# Shaping a minibinder against an RnfH family protein

Our target is an RnfH family protein from Undibacterium.

Target sequence: MDKQFMQRIKIELCYALPNASPVLIPLLVESGTKPQQVMAYLSAPQLNDVQSLLQNHSVWAVFGKKKNADYCLLEGDRLELCRPLIADPMSARRLRAKREHKSGKM

Starting binder sequence: DEEDEFDDEYPLVPIQARALDYIRKAGDDRALKRRALRRIKRLYRKVVELEREDPGDEDVKTAKRNLRALIERLEEELR

The predicted pose of the binder on its target:
């Protein structure tokens, strides 16, 4: 059973259900695991939570930076499942423009 | 070493996760707890700014409440 010798890495999964405190779940996953594949390591209640958040358009991030589906997790990563703010993308762009005004032209 | 590096469309979970990480790394060290407190207060102000831009968002309200609770806990521990 040669594939039984695959390397494992330690990560954390973080998410928050509506009106709930965030949770941090330590996980041991196979090296090369991508964000979506982390779902295979979850308990039934945790899997249900994550599936609900994904159905509501949550996206994967690592240390606060959005990651695409092809990102391979690294030892020590904190994988985060993030719900988009209801405000449209134009609101986010305006916030960025306000910061540029205060810090000067880029 | 800037603490404000968040994706503006998806900031709430990463903000809260970072606050929890500051607390975990501080452990029982009072100097590190004071540093964590300052940093979490900065995160709290970021969430207040987000609330101002989207006042009805329930997840923003929840994040604000969660950060306030962490601040109060740290302040009590440092008393």
């Amino acid at each position: 059973m040669d594939k039984q010798f695959m390397q494992r890495i330690k990560i954390e999964l973080c998410y928050a259900l509506p009106n709930a405190s965030p949770v941090l779940i330590p996980l041991l996953v196979e090296s090369g695991t991508k964000p979506q594949q982390v779902m295979a390591y979850l308990s039934a209640p945790q899997l249900n939570d994550v599936q609900s958040l994904l159905q509501n358009h949550s996206v994967w991030a690592v240390f606060g930076k959005k990651k695409n589906a092809d990102y391979c997790l690294l030892e020590g990563d904190r994988l985060e499942l993030c719900r988009p703010l209801i405000a449209d993308p134009m609101s986010a762009r305006r916030l960025r423009a306000k910061r540029e005004h205060k810090s000067g032209k880029m | 070493d800037e603490e404000d590096e968040f994706d503006d469309e998806y900031p709430l979970v990463p903000i809260q996760a970072r606050a929890l990480d500051y607390i975990r790394k501080a452990g029982d060290d009072r100097a590190l707890k004071r540093r964590a407190l300052r940093r979490i207060k900065r995160l709290y102000r970021k969430v207040v700014e987000l609330e101002r831009e989207d006042p009805g968002d329930e997840d923003v309200k929840t994040a604000k409440r969660n950060l306030r609770a962490l601040i109060e806990r740290l302040e009590e521990e440092l008393r």

Every structure here is a computer model, and every effect on binding is predicted from those models rather than measured.

## Helix 2 and the approach to it

We begin with Leu20→Ala, in the binder's second helix, where the leucine rests against the target's Pro22 and Leu24. The swap is predicted to improve binding, so this mutant becomes the best design so far. Alanine only grazes Leu24, and binder Val13 loses its contact with target Cys82. Perhaps the leucine crowds this spot, but the contacts alone don't explain the gain.

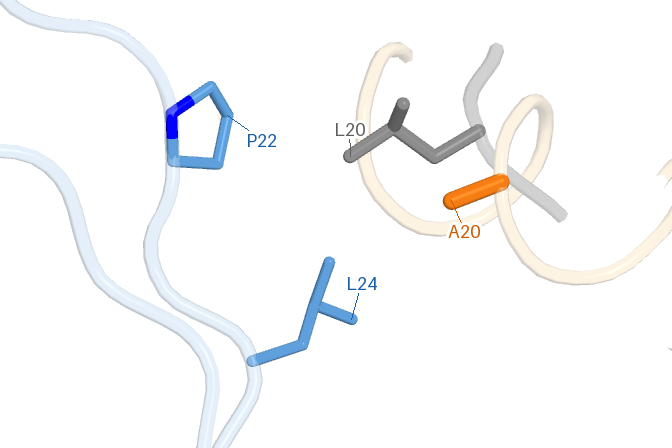
Leu20→Ala beside target Pro22 and Leu24, with the old side chain in gray, the new one in orange and target residues in blue. Dashes in these pictures mark polar contacts in a single prediction; a bond that most other predictions lack is treated as absent in the text.

Now take Pro14→Asn, near the start of that helix, where the proline nestles against target Gly64, Glu80 and Cys82. Predicted binding is severely impaired, and we keep proline. The mutant cannot be placed reliably on the target, so we have no new contacts to read. A flexible polar side chain may be a poor substitute for a compact ring that also constrains the backbone.

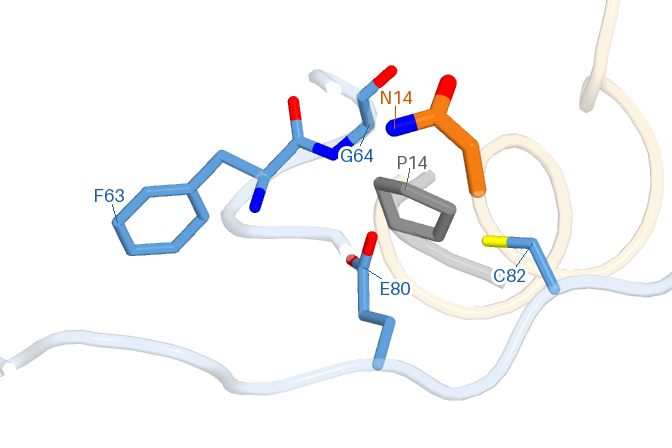
Pro14→Asn with target Phe63, Gly64, Glu80 and Cys82.

Pro14→Leu + Ala17→Leu changes the same proline along with an alanine that lies against target Cys14 and Arg78. The pair is predicted to impair binding greatly and is dropped. Again, the bound arrangement is uncertain. Two leucines may need more room than this face offers, though we cannot divide the blame between them.

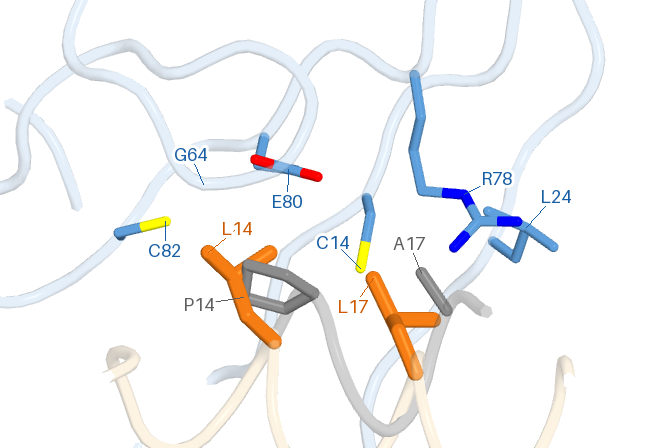
Pro14→Leu + Ala17→Leu among target Cys14, Gly64, Arg78, Glu80 and Cys82.

A turn farther along, Asp21→Lys replaces an aspartate that forms a salt bridge with target Arg78. This is predicted to impair binding, so the aspartate stays. Lysine makes only glancing contact with the arginine. The likely cost is electrostatic, since an attractive pair has become two positive charges.

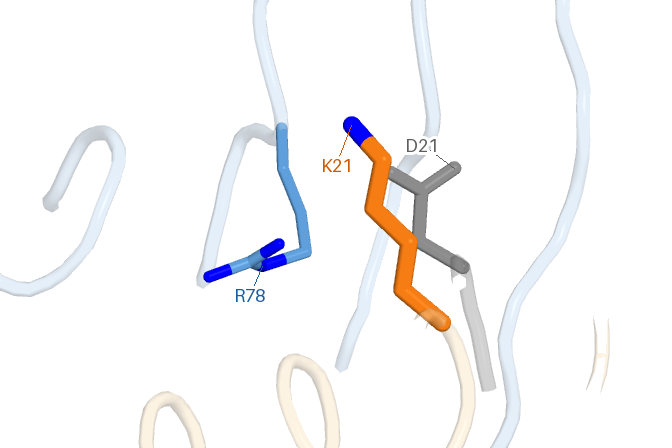
Asp21→Lys next to target Arg78.

Consider Asp8→Tyr + Leu12→Phe. The aspartate, in helix 1, pairs with target Arg99, while the leucine, in helix 2, leans on target Leu85. Together the swaps sharply impair predicted binding, and neither is kept. The salt bridge is gone, the tyrosine just brushes Leu85, and the phenylalanine lies against it. Binder Pro11 and Leu50 both lose their hold on Leu85, and binder Asp59 loses a hydrogen bond to the backbone of target Asn19. Either the missing charge or the added bulk could be responsible.

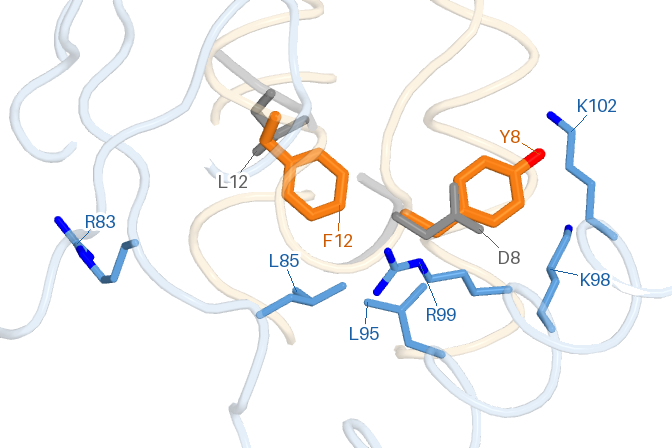
Asp8→Tyr + Leu12→Phe with target residues including Arg83, Leu85 and Arg99.

In Pro14→Ala + Ala20→Val, we trim the ring that meets target Gly64, Glu80 and Cys82, and enlarge the alanine that grazes target Leu24. The prediction is impaired binding, so we set this mutant aside. Valine sits more snugly on Leu24, but the new alanine scarcely reaches the proline's partners. Binder Asp7 also loses its backbone hydrogen bond with Gly64, and binder Val13 comes away from Glu80. Looser packing around position 14 is a plausible cause, although valine may contribute.

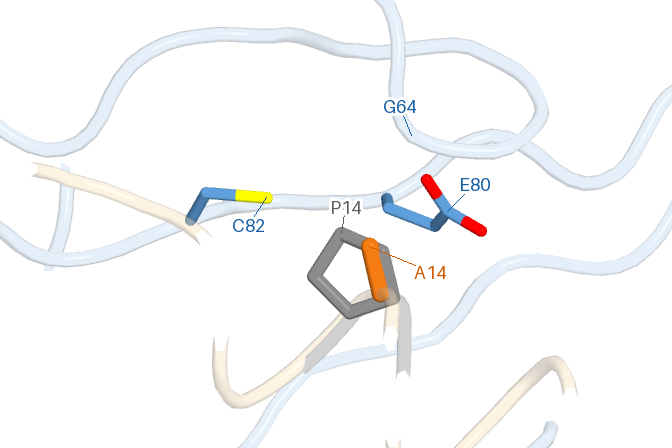
The Pro14→Ala swap with target Gly64, Glu80 and Cys82.

## The target's Arg83 to Ala87 loop and the adjoining strand

Asp57→Asn takes us to a binder loop, where the aspartate makes a salt bridge with target Arg83. Binding is predicted to improve, and the swap joins Ala20 in the best design so far. Asparagine hydrogen-bonds to the backbone of target Leu85. Binder Val13 regains target Cys82, while binder Asp59 no longer presses against Arg83. An amide can donate a hydrogen bond where a carboxylate cannot, which may suit this stretch of exposed backbone.

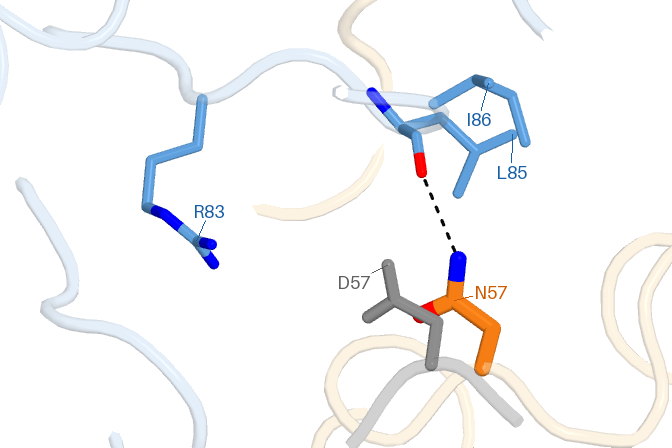
Asp57→Asn alongside target Arg83, Leu85 and Ile86.

In helix 3, Leu50→Phe enlarges a side chain that only skims target Leu85. Predicted binding is essentially unchanged, so leucine remains. The ring does make fuller contact with Leu85, but that residue already has binder Pro11 and Leu12 against it, and more cover may add little.

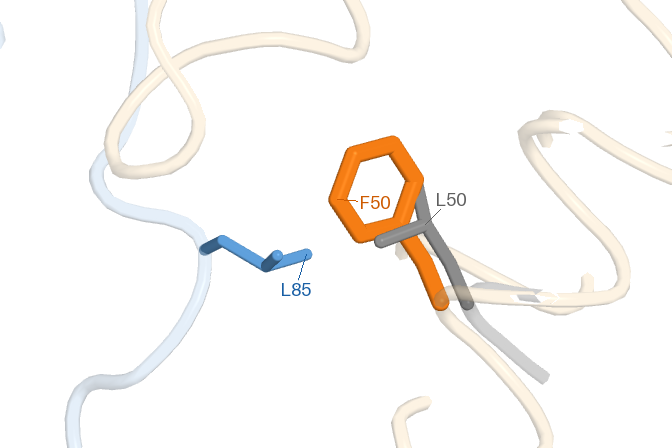
Leu50→Phe near target Leu85.

With Pro14→His, we return to the proline seated against target Gly64, Glu80 and Cys82. The swap is predicted to impair binding and is left behind. Yet histidine touches target Phe63, Gly64 and Glu80, and hydrogen-bonds to both Glu80 and the Gly64 backbone. It does give up Cys82. Every mutant lacking this proline has fared worse, which suggests that its shape and rigidity matter more than extra hydrogen bonds.

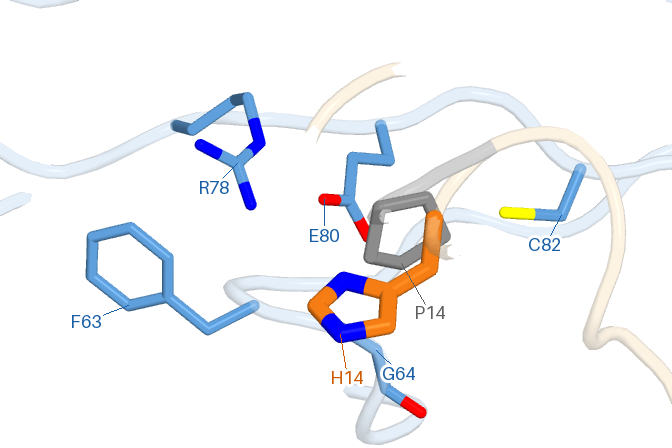
Pro14→His among target Phe63, Gly64, Arg78, Glu80 and Cys82.

Asp8→Pro + Glu9→Lys alters the end of helix 1. In the best design so far, Asp8 lightly touches target Leu85, while Glu9 makes a backbone-to-backbone hydrogen bond with Leu85 and a salt bridge with target Arg96. Predicted binding holds about level, and we don't adopt the pair. Proline keeps the light touch, and lysine keeps the hydrogen bond without the salt bridge. A bond between backbones needs no particular side chain, which may explain the tolerance.

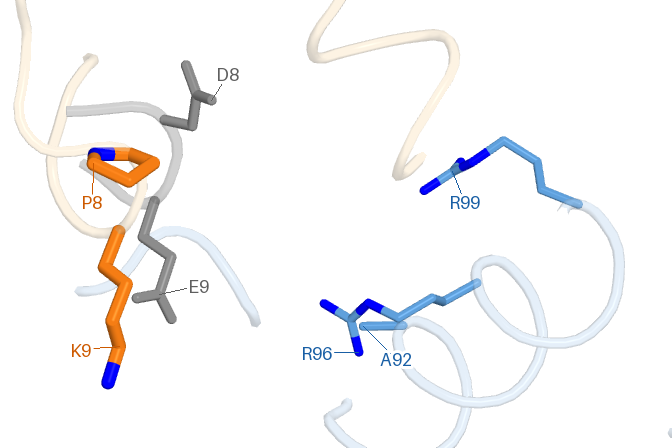
Asp8→Pro + Glu9→Lys with target Ala92, Arg96 and Arg99.

Next comes Val13→Asn + Ala17→Trp. The valine contacts target Cys14, Tyr15, Glu80 and Cys82, and the alanine meets target Cys14 and Arg78. This mutant is predicted to impair binding heavily, so both originals stay. Asparagine retains Cys82 and hydrogen-bonds to the backbone of target Arg83, while tryptophan spreads over target Cys14, Tyr15, Pro22 and Glu80. Meanwhile, binder Pro14 loses Glu80 and binder Gln16 loses Pro22. The helix may be sitting differently, through either swap or both.

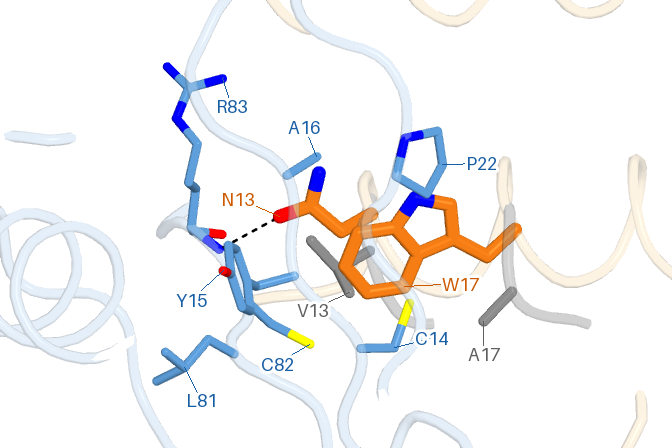
Val13→Asn + Ala17→Trp with target residues including Cys14, Tyr15, Pro22, Cys82 and Arg83.

Glu9→Lys + Asp54→Tyr changes the glutamate that bonds with target Leu85 and Arg96, plus a loop aspartate that hardly reaches target Ile86. The combination is predicted to improve binding, and we carry both swaps forward with Ala20 and Asn57. Lysine again keeps only the backbone bond, and tyrosine lies across target Leu85, Ile86 and Ala87. Binder Phe6 gains contacts with target Val59, Ala61 and Gly64. Binder Arg18 and Arg24 are no longer close to the like-charged target Arg78, though Asn57 loses its bond to Leu85. An aromatic ring covering a nonpolar stretch is an attractive explanation, since the earlier pair containing Lys9 changed little. Still, neither swap has been tried alone.

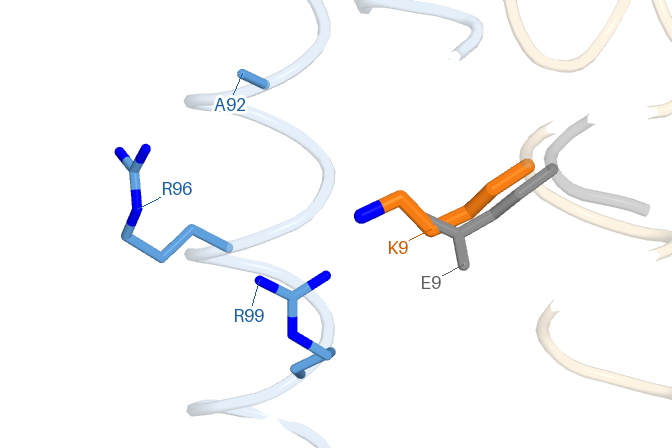
The Glu9→Lys swap with target Ala92, Arg96 and Arg99.

## The outer surface and helix 4

Glu5→Asp + Lys61→Ala involves residues in helices 1 and 4, neither of which has a consistent partner on the target at this point. We see no real change in predicted binding and keep neither swap. The replacements also lack lasting contacts. Binder Glu58 now touches and hydrogen-bonds to target Asn19, apparently with little net benefit.

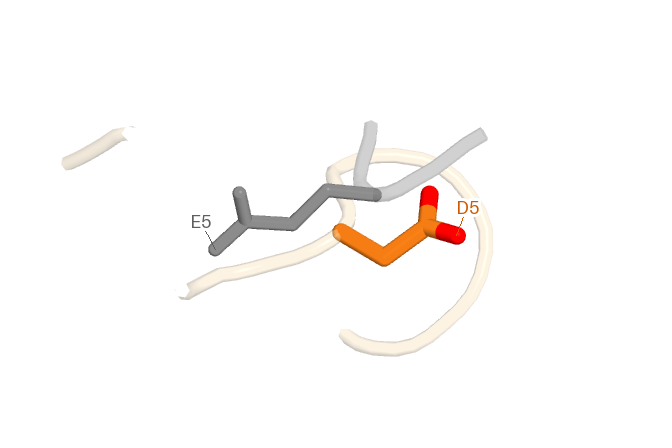
The Glu5→Asp swap, with no target residue near enough to draw.

Ala31→Gly removes a methyl group from a helix 3 residue that makes no regular contact with the target. Binding is predicted to stay much the same, and alanine is retained. Glycine finds no partner either. It generally favors helices less than alanine does, but any such cost seems not to reach the interface.

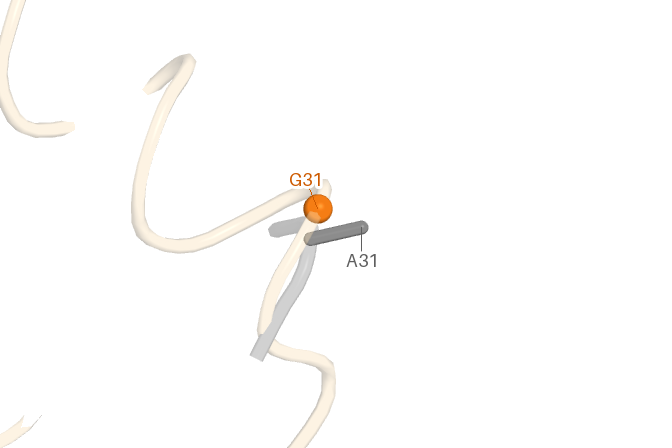
Ala31→Gly, with no target residue within drawing range.

In helix 4, Asp59→Leu replaces a residue that both hydrogen-bonds to the backbone of target Asn19 and forms a salt bridge with target Arg83. The swap strongly impairs predicted binding, so we stay with aspartate. Leucine rests on Arg83 but makes neither polar interaction. Binder Thr62 picks up a hydrogen bond to Asn19, but binder Phe6 loses its recently gained contacts, and binder Arg18 and Arg24 approach target Arg78 again. The carboxylate probably ties two target loops to the binder in a way a hydrocarbon cannot.

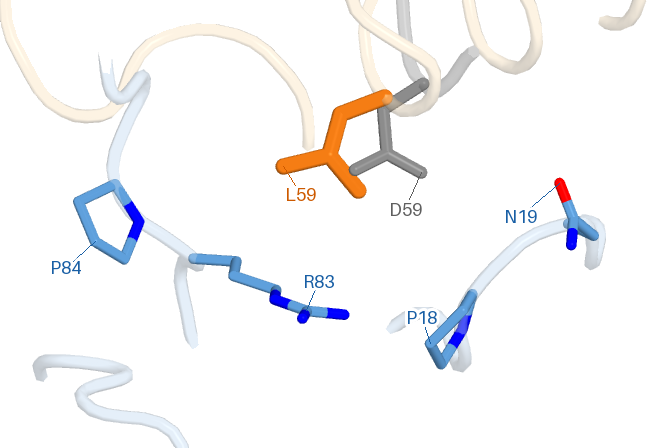
Asp59→Leu among target Pro18, Asn19, Arg83 and Pro84.

## Helix 2 and the loop leading into it

At the start of helix 2, Pro11→Phe replaces a proline that sits against target Leu85. Predicted binding is greatly impaired, and the proline stays. Despite its size, phenylalanine finds no stable contact, and binder Phe6 loses target Val59, Ala61 and Lys66. New contacts elsewhere, such as binder Val13 with target Tyr15, don't compensate. Proline is often comfortable in a helix's first turn, and here it may also position the preceding segment.

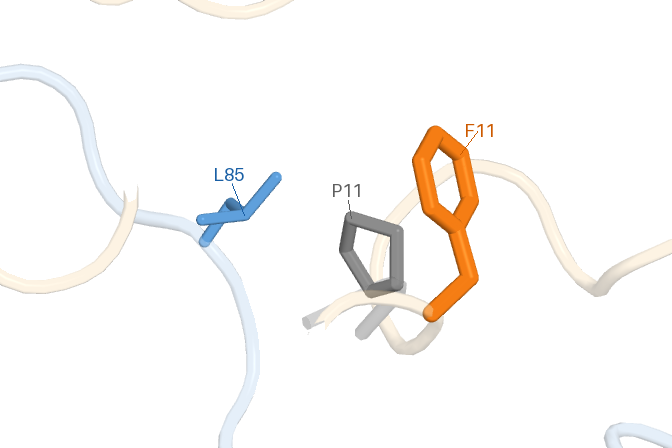
Pro11→Phe beside target Leu85.

Toward the other end of the helix, Arg24→Leu changes the salt-bridge partner of target Glu12. It is predicted to impair binding and is not kept. Leucine has no lasting contact with the target, binder Phe6 slips from its patch, and binder Arg18 comes near target Arg78. This position probably needs arginine's reach and positive charge.

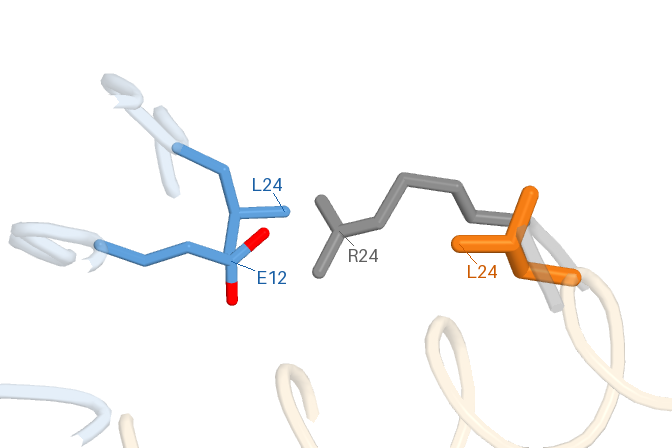
Arg24→Leu with target Glu12 and Leu24.

Tyr10→Phe removes just a hydroxyl from the loop residue that lies against target Val59, Cys82, Arg83 and Pro84. Modelled binding is impaired, so we retain tyrosine. Phenylalanine keeps Val59 and Cys82 but trades Arg83 and Pro84 for target Lys66, and binder Phe6 loses contacts again. The hydroxyl may help orient the ring, although no specific hydrogen bond accounts for that.

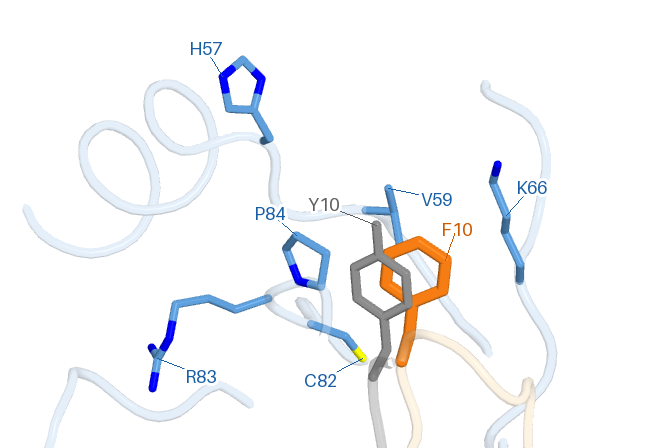
Tyr10→Phe among target His57, Val59, Lys66, Cys82, Arg83 and Pro84.

Val13→Ser changes the helix 2 residue tucked against target Cys14, Glu80 and Cys82. The swap is predicted to impair binding severely, and valine stays. Serine holds on to Cys82 and hydrogen-bonds to the backbone of target Arg83, but loses Cys14 and Glu80. Closer contact of binder Ala20 with target Leu24, and of binder Asp21 with target Arg78, doesn't rescue it. As with the earlier pair containing Asn13, a new hydrogen bond seems a poor trade for valine's nonpolar fit.

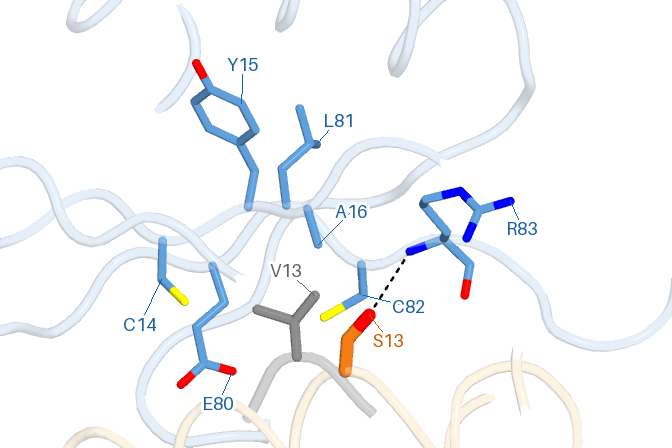
Val13→Ser with target residues including Cys14, Glu80, Cys82 and Arg83.

## The interface as a whole

The best design overall carries Glu9→Lys + Leu20→Ala + Asp54→Tyr + Asp57→Asn. Together, these swaps are predicted to improve binding greatly over the start, and the interface is modelled with confidence.

Final binder sequence: DEEDEFDDKYPLVPIQARAADYIRKAGDDRALKRRALRRIKRLYRKVVELEREYPGNEDVKTAKRNLRALIERLEEELR

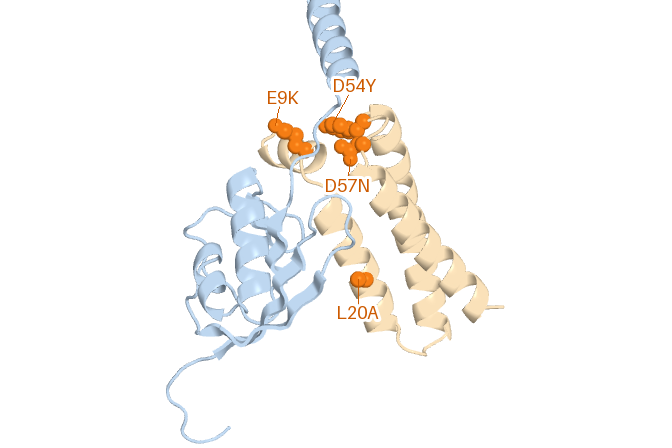
The whole final complex, with the target in pale blue, the binder in pale orange and side chains that differ from the start as orange spheres.

So what does this target want? At the center, the predictions favor compact, nonpolar binder residues: Val13 and Pro14 against the target surface around Glu80 and Cys82, and Pro11 beside Leu12 on target Leu85. They favor alanine over leucine at binder position 20. A small residue may also suit position 17, though larger ones appear only in paired swaps.

Around that center, the favored design uses aromatic rings. Binder Tyr10 does better than phenylalanine, binder Phe6 covers the patch around target Val59 and Ala61, and binder Tyr54, introduced together with Lys9, spans target Leu85 to Ala87. Lys9 itself holds Leu85 through its backbone.

For polar contacts, the predictions favor acids at binder positions 21 and 59, facing target Arg78 and Arg83, and arginine at 24, facing target Glu12. At binder position 57 they prefer a neutral amide, which in the final model bonds to the backbone of target Ile86. They argue against replacing either helix 2 proline, making position 13 polar, or breaking those salt bridges, even when the swap brings a new hydrogen bond.